Target, the tRNA threonylcarbamoyladenosine biosynthesis protein TsaE from Alphaproteobacteria: MMLENLAATEALAARLAALARPGDAILLSGELGAGKSAFARAFLRAAAGDPALEVPSPTFTLVQSYALPGGGQVHHLDLYRLGDASELAELGFEELAQDIMLIEWPERMDETPPGALRLQLSILDDDRREARLDGWEGRL

Starting binder, a nanobody (VHH) of 113 residues: EVQLVESGGGVVQPGGSLRLSCVASRIPVSRLSVAWYRQTPGNQRDWLATIFSSGNTEYADSVKGRFTVSRDNAKNTVYLQMNSLRPEDTALYYCRDMWDGYWGQGTLVTVSS

The site on the target includes a loop carrying G30 and E31, a stretch from W105 to D110 containing the acidic E107, and a strand surface formed by R118 to S122 and E130 to D134. At the start, the binder's CDR2 meets the loop, its framework lies along the W105 to D110 stretch, and its CDR3 reaches target E107 and the strands. Residues are numbered sequentially along each chain, not by an antibody scheme. Every structure and binding outcome here is a computed prediction, with nothing measured. Each variant is made from the working design, meaning the best one so far.

Q: How does F52Q rate for predicted binding: helps, hurts, or neutral?

A: It hurts badly. Binder F52, in CDR2, rests its ring against target G30 and E31. With glutamine there, the model finds no reliable placement for the binder. A flexible polar chain is probably a poor substitute for a flat ring lying over this loop.

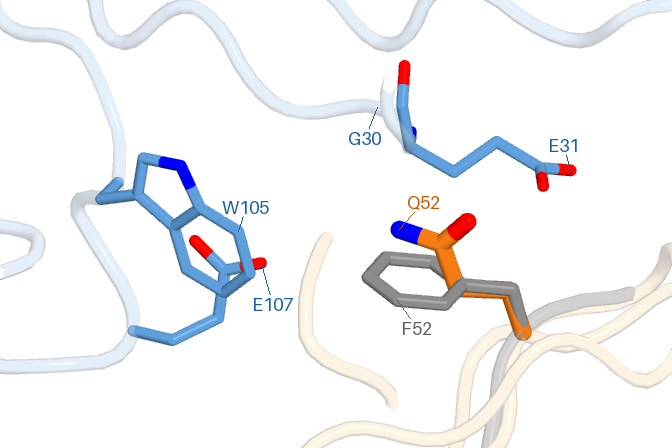
F52Q laid onto the earlier pose, with the old side chain in gray, the new one in orange, and target G30, E31, W105 and E107 in blue. Each close-up shows one of several predicted models, with close polar atoms joined by dashes; a bond that most other predictions lack is treated as absent in the text.

Q: What effect does F52V have on the binder's computed affinity?

A: Computed affinity decreases sharply. Valine keeps the position hydrophobic, yet no convincing complex forms. Greasiness alone seems insufficient, and the short, branched side chain may fail to cover target G30 and E31 as the ring does.

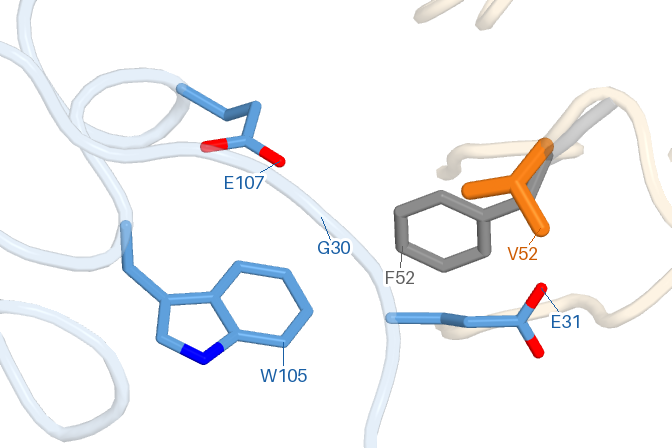
F52V overlaid on the earlier pose beside target G30, E31, W105 and E107.

Q: Is predicted binding lower or higher after F52P?

A: Much lower. The ring that lies on target G30 and E31 is gone, and the binder's position becomes uncertain. Proline also restricts the backbone and removes its amide hydrogen, which could distort CDR2.

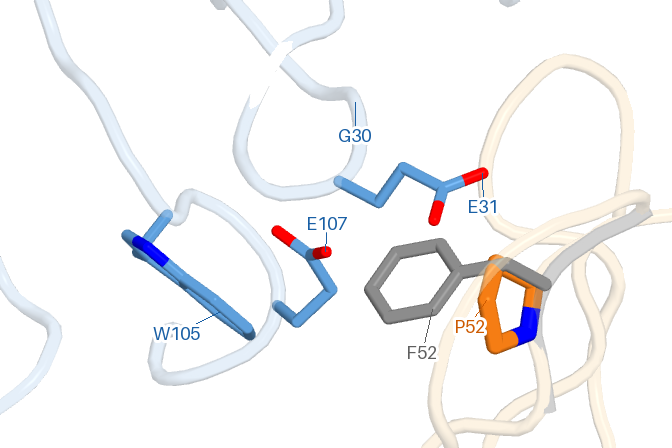
F52P set onto the earlier pose, with target G30, E31, W105 and E107.

Q: How does S54A affect the modelled favourability of binding?

A: It goes down a long way. Binder S54, in CDR2, hydrogen bonds to target E31. Alanine lacks the hydroxyl, and the variant has no dependable bound arrangement. So large a loss from so small a swap suggests that this bond helps locate CDR2.

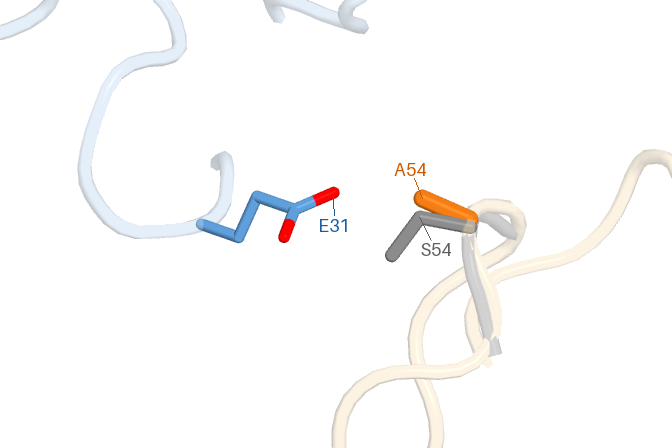
S54A laid onto the earlier pose next to target E31.

Q: Is the variant with S33K, T50G, F52I and S53F expected to gain or lose affinity?

A: It is expected to lose a great deal. Beforehand, binder S33 in CDR1 grazes target Q120. In CDR2, T50 and S53 brush target E107 and S122 respectively, while F52 covers target G30 and E31. Afterwards the binder cannot be placed with confidence. Losing the ring is a plausible cause, but the four swaps cannot be separated here.

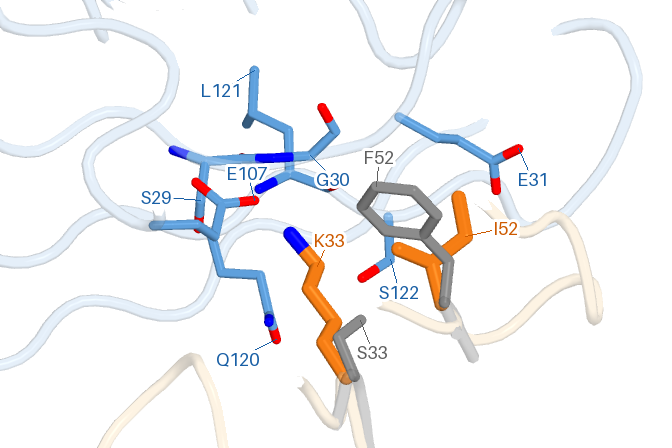
F52I and S33K on the earlier pose, with target S29, G30, E31, E107, Q120, L121 and S122.

Q: Would D100E help or hurt the predicted interaction?

A: Neither, really. Binder D100, in CDR3, makes only glancing contact with target R118, and glutamate does the same. The charge is kept and the extra length finds no firmer contact. The starting sequence remains the working design.

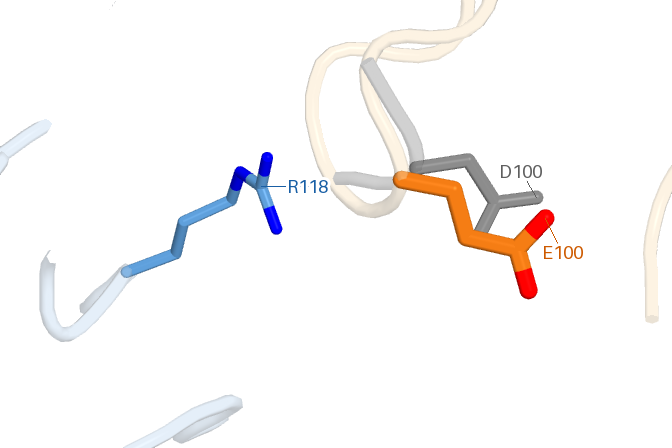
D100E beside target R118.

Q: Does N56S count as helpful, harmful or neutral for modelled binding?

A: Neutral. Binder N56, in CDR2, hydrogen bonds to target E31, and serine preserves that link, so either small polar group appears adequate. Binder R96 also gains a hydrogen bond to the backbone of target M109, without evident benefit. The swap is not kept.

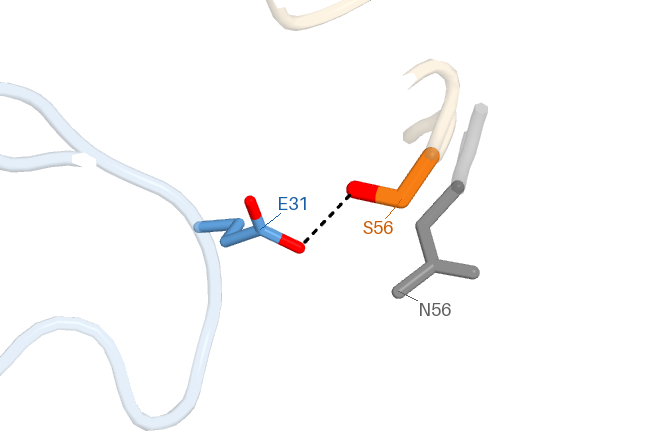
N56S beside target E31.

Q: What does R96Q do to predicted affinity?

A: Predicted affinity decreases greatly. Binder R96, in CDR3, only skims target E107, M109 and D110, yet glutamine leaves no trustworthy complex. Such light contacts do not explain the size of the loss. One possibility is that a positive charge near these acidic residues matters even without a close salt bridge.

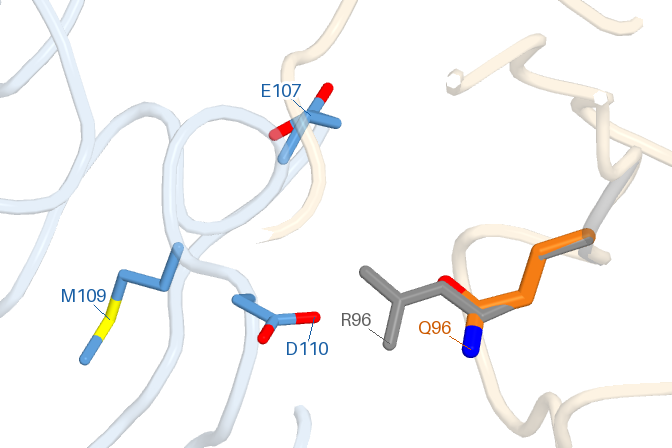
R96Q overlaid on the earlier pose near target E107, M109 and D110.

Q: After W99F, is computed binding lower or higher?

A: Higher. Binder W99, in CDR3, lies against target Q120, R132, L133 and D134, and its backbone hydrogen bonds to target R118. Phenylalanine keeps that packing and, in this model, rests against R118 in place of the bond. The smaller ring may sit more comfortably on the strands. W99F enters the working design.

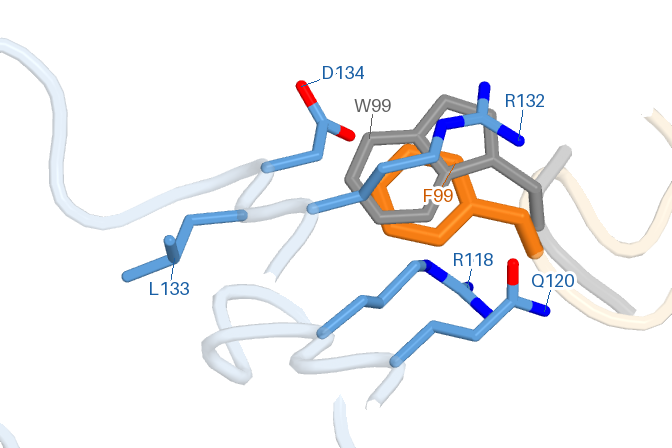
W99F with target R118, Q120, R132, L133 and D134.

Q: How is the predicted favourability of binding affected by V29I, S54D, M98W and D100R together?

A: It goes down steeply, and no reliable pose emerges. In the working design, binder V29 in CDR1 has no lasting target contact, S54 bonds to target E31, M98 in CDR3 leans on target E107, and D100 grazes target R118. Aspartate near E31 and arginine near R118 would each pair like charges, and tryptophan might crowd E107. Any of these could contribute.

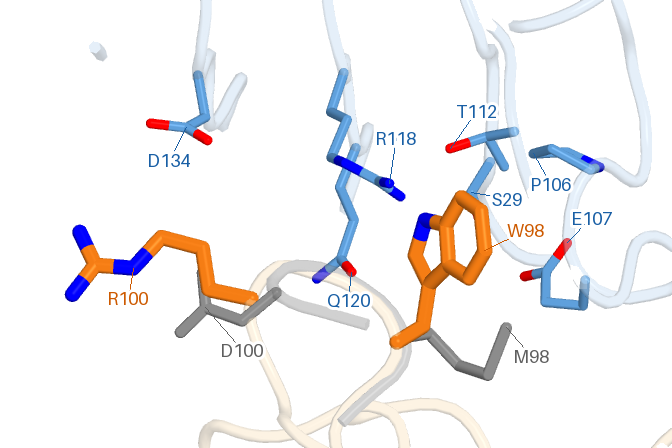
M98W and D100R with target S29, P106, E107, T112, R118, Q120 and D134.

Q: Does S33K alone gain or lose affinity in the model?

A: It loses much of its modelled affinity. The small serine in CDR1 just reaches target Q120, whereas lysine leaves the binder without a settled position. The long, positive side chain may simply not fit here. This swap can therefore do harm without its earlier companions.

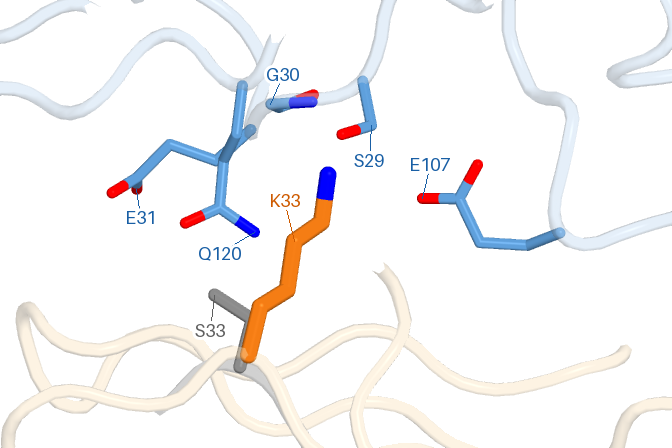
S33K set onto the earlier pose, with target S29, G30, E31, E107 and Q120.

Q: Would M98V be expected to help or hurt the interaction?

A: Help. Methionine and valine at this CDR3 position both sit against target E107, so the contacts do not account for the gain. A compact, branched side chain may steady the loop and lose less freedom on binding. M98V joins W99F in the working design.

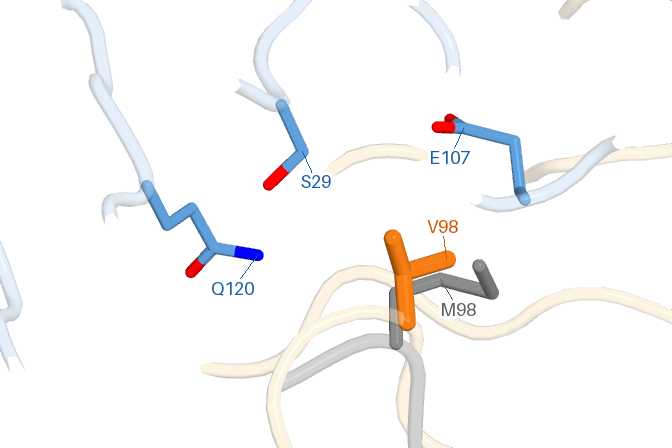
M98V with target S29, E107 and Q120.

Q: What is the predicted verdict on S54G: helps, hurts, or neutral?

A: It helps. The serine hydroxyl goes, but glycine hydrogen bonds to target E31 through its backbone. Elsewhere, the backbone of binder R31 gains a hydrogen bond to target Q120, binder S53 gains one to target S122, and binder D97 forms a salt bridge with target R132. Binder R45 loses its packing against target D110.

Alanine also lacks the hydroxyl and fares badly, so the likely difference is that glycine permits a turn or a close approach that a methyl group obstructs. S54G is carried forward.

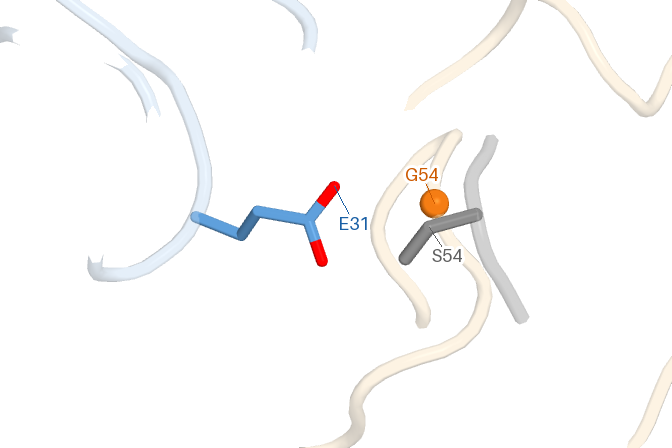
S54G beside target E31.

Q: What effect is E58W expected to have on affinity?

A: Expected affinity decreases severely. In the working design, binder E58 in CDR2 hydrogen bonds to target Y80 and lies against target W105. With tryptophan, the model cannot settle on a complex. Despite the aromatic neighbours, the large ring may lack room, and it cannot accept a hydrogen bond as glutamate does.

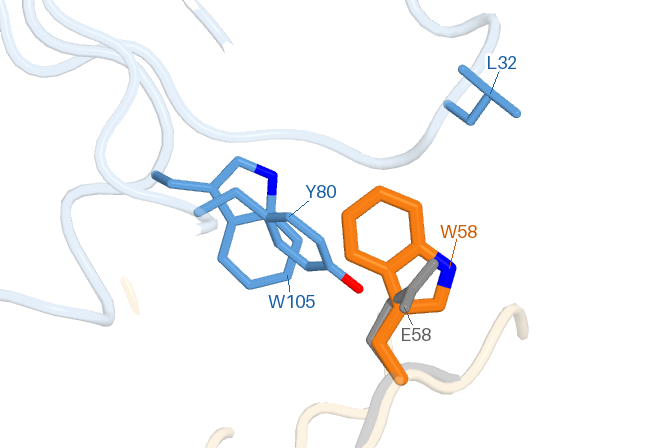
E58W laid onto the earlier pose near target L32, Y80 and W105.

Q: Is predicted binding lower or higher with S33D, F52Y, N56D and E58N combined?

A: Higher. Binder D33 now presses against target Q120. Binder Y52 keeps the ring's contacts with target G30, E31 and W105 and adds a hydrogen bond to target E107, as its hydroxyl allows. The other swaps look less favourable. Binder D56 touches target E31 but trades a hydrogen bond for neighbouring like charges, and binder N58 gives up the bond to target Y80 and the packing on W105, merely brushing Y80.

In the framework, Q44 gains a hydrogen bond to the backbone of target S86, R45 regains packing on target D110, and W47 shifts from target W105 to E107. Binder R96 loses a bond to the backbone of target E107. The tyrosine is an appealing explanation, but no swap is isolated. All four enter the working design.

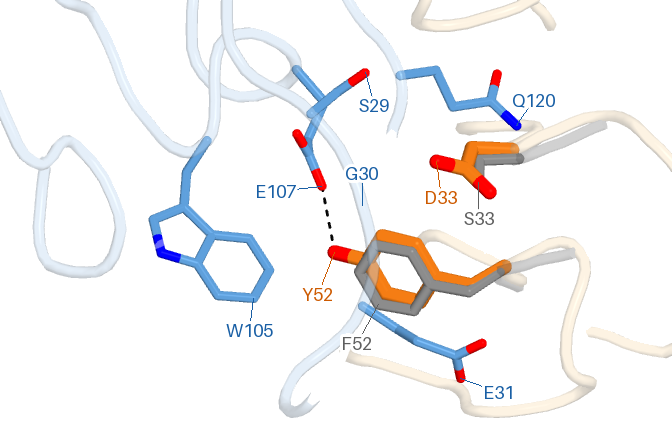
F52Y and S33D with target S29, G30, E31, W105, E107 and Q120.

Q: What happens to the computed favourability of binding with Y52I?

A: It goes down heavily. Isoleucine retains contact with target E31 but loses G30, W105 and the hydrogen bond to E107. Binder N58 comes to rest on target W105, while binder D33, Q44 and S53 lose their respective links to target Q120, S86 and S122. As with the earlier swaps at 52, an aromatic ring seems necessary to seat CDR2.

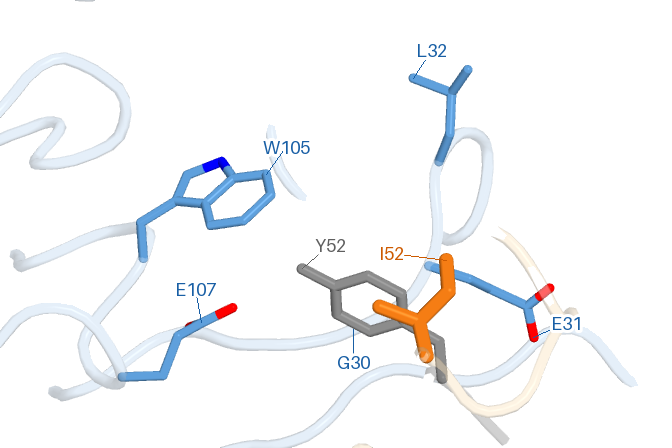
Y52I with target G30, E31, L32, W105 and E107.

Q: Does the G54E variant gain or lose predicted affinity?

A: It loses predicted affinity, by a wide margin. The backbone bond to target E31 disappears, and the new glutamate brings its negative charge against that same acidic residue. It does touch target S122 and hydrogen bond to the backbone of target I123. Binder D33 gains a bond to target S29, and binder R31 gains contacts with target R132 but loses its salt bridge to target E130. Binder Q44 lets go of target S86 and D110. Repulsion and added bulk probably outweigh the new contacts, and glycine stays.

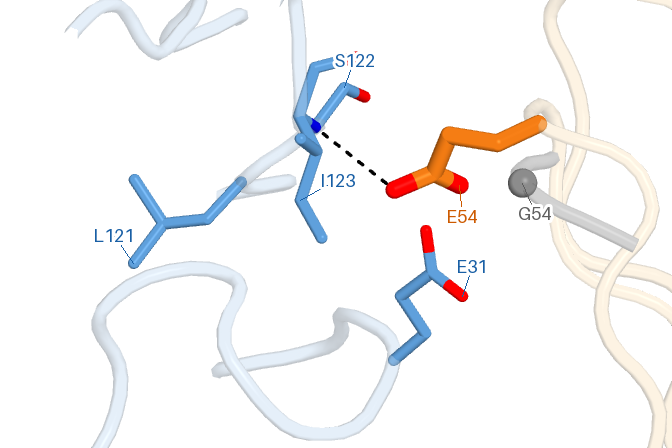
G54E with target E31, L121, S122 and I123.

Q: Would D100G help or hurt the modelled interaction?

A: Neither, really. Glycine, like aspartate and glutamate, stays at the fringe of target R118. The acidic side chain appears to contribute little, and the swap is not adopted.

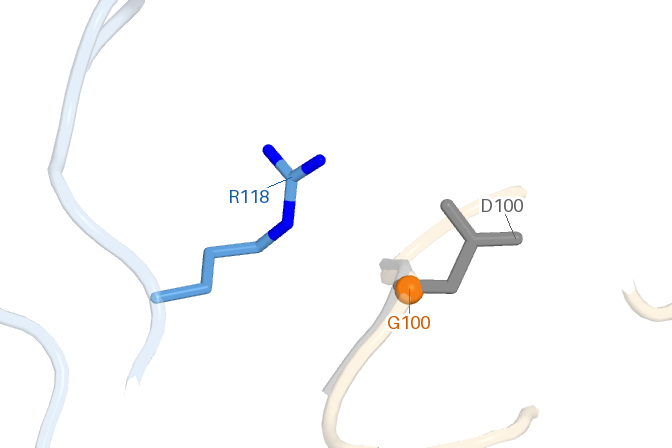
D100G beside target R118.

The best design overall carries S33D, F52Y, S54G, N56D, E58N, M98V and W99F. It is predicted to bind far better than the start, and its interface is modelled with confidence.

Final sequence: EVQLVESGGGVVQPGGSLRLSCVASRIPVSRLDVAWYRQTPGNQRDWLATIYSGGDTNYADSVKGRFTVSRDNAKNTVYLQMNSLRPEDTALYYCRDVFDGYWGQGTLVTVSS

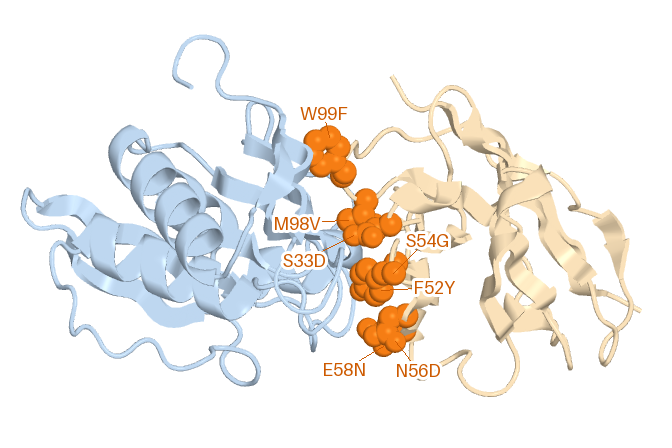
The whole final complex, with the target in pale blue, the binder in pale orange, and side chains that differ from the start as orange spheres.

Against this target, the predictions favour an aromatic ring at binder 52, covering target G30, E31 and W105, with tyrosine also reaching E107. At binder 54 they favour a tiny residue that can hydrogen bond to target E31, glycine ahead of serine. In CDR3 they prefer valine at 98 against target E107 and phenylalanine at 99 on the strands, with arginine retained at 96 near target M109 and D110.

Around these positions, binder Y37, Q44, R45, W47 and W103 hold the target's E107 to D110 stretch, while binder R31 and D97 pair with the opposite charges of target E130 and R132. Binder 56 accepts several small polar residues, and 100 tolerates glutamate or glycine. Binder D33, Y52, D56 and N58 are supported as an improvement only as a set. The predictions argue against non-aromatic residues at binder 52, alanine or glutamate at 54, lysine at 33, tryptophan at 58, and glutamine at 96.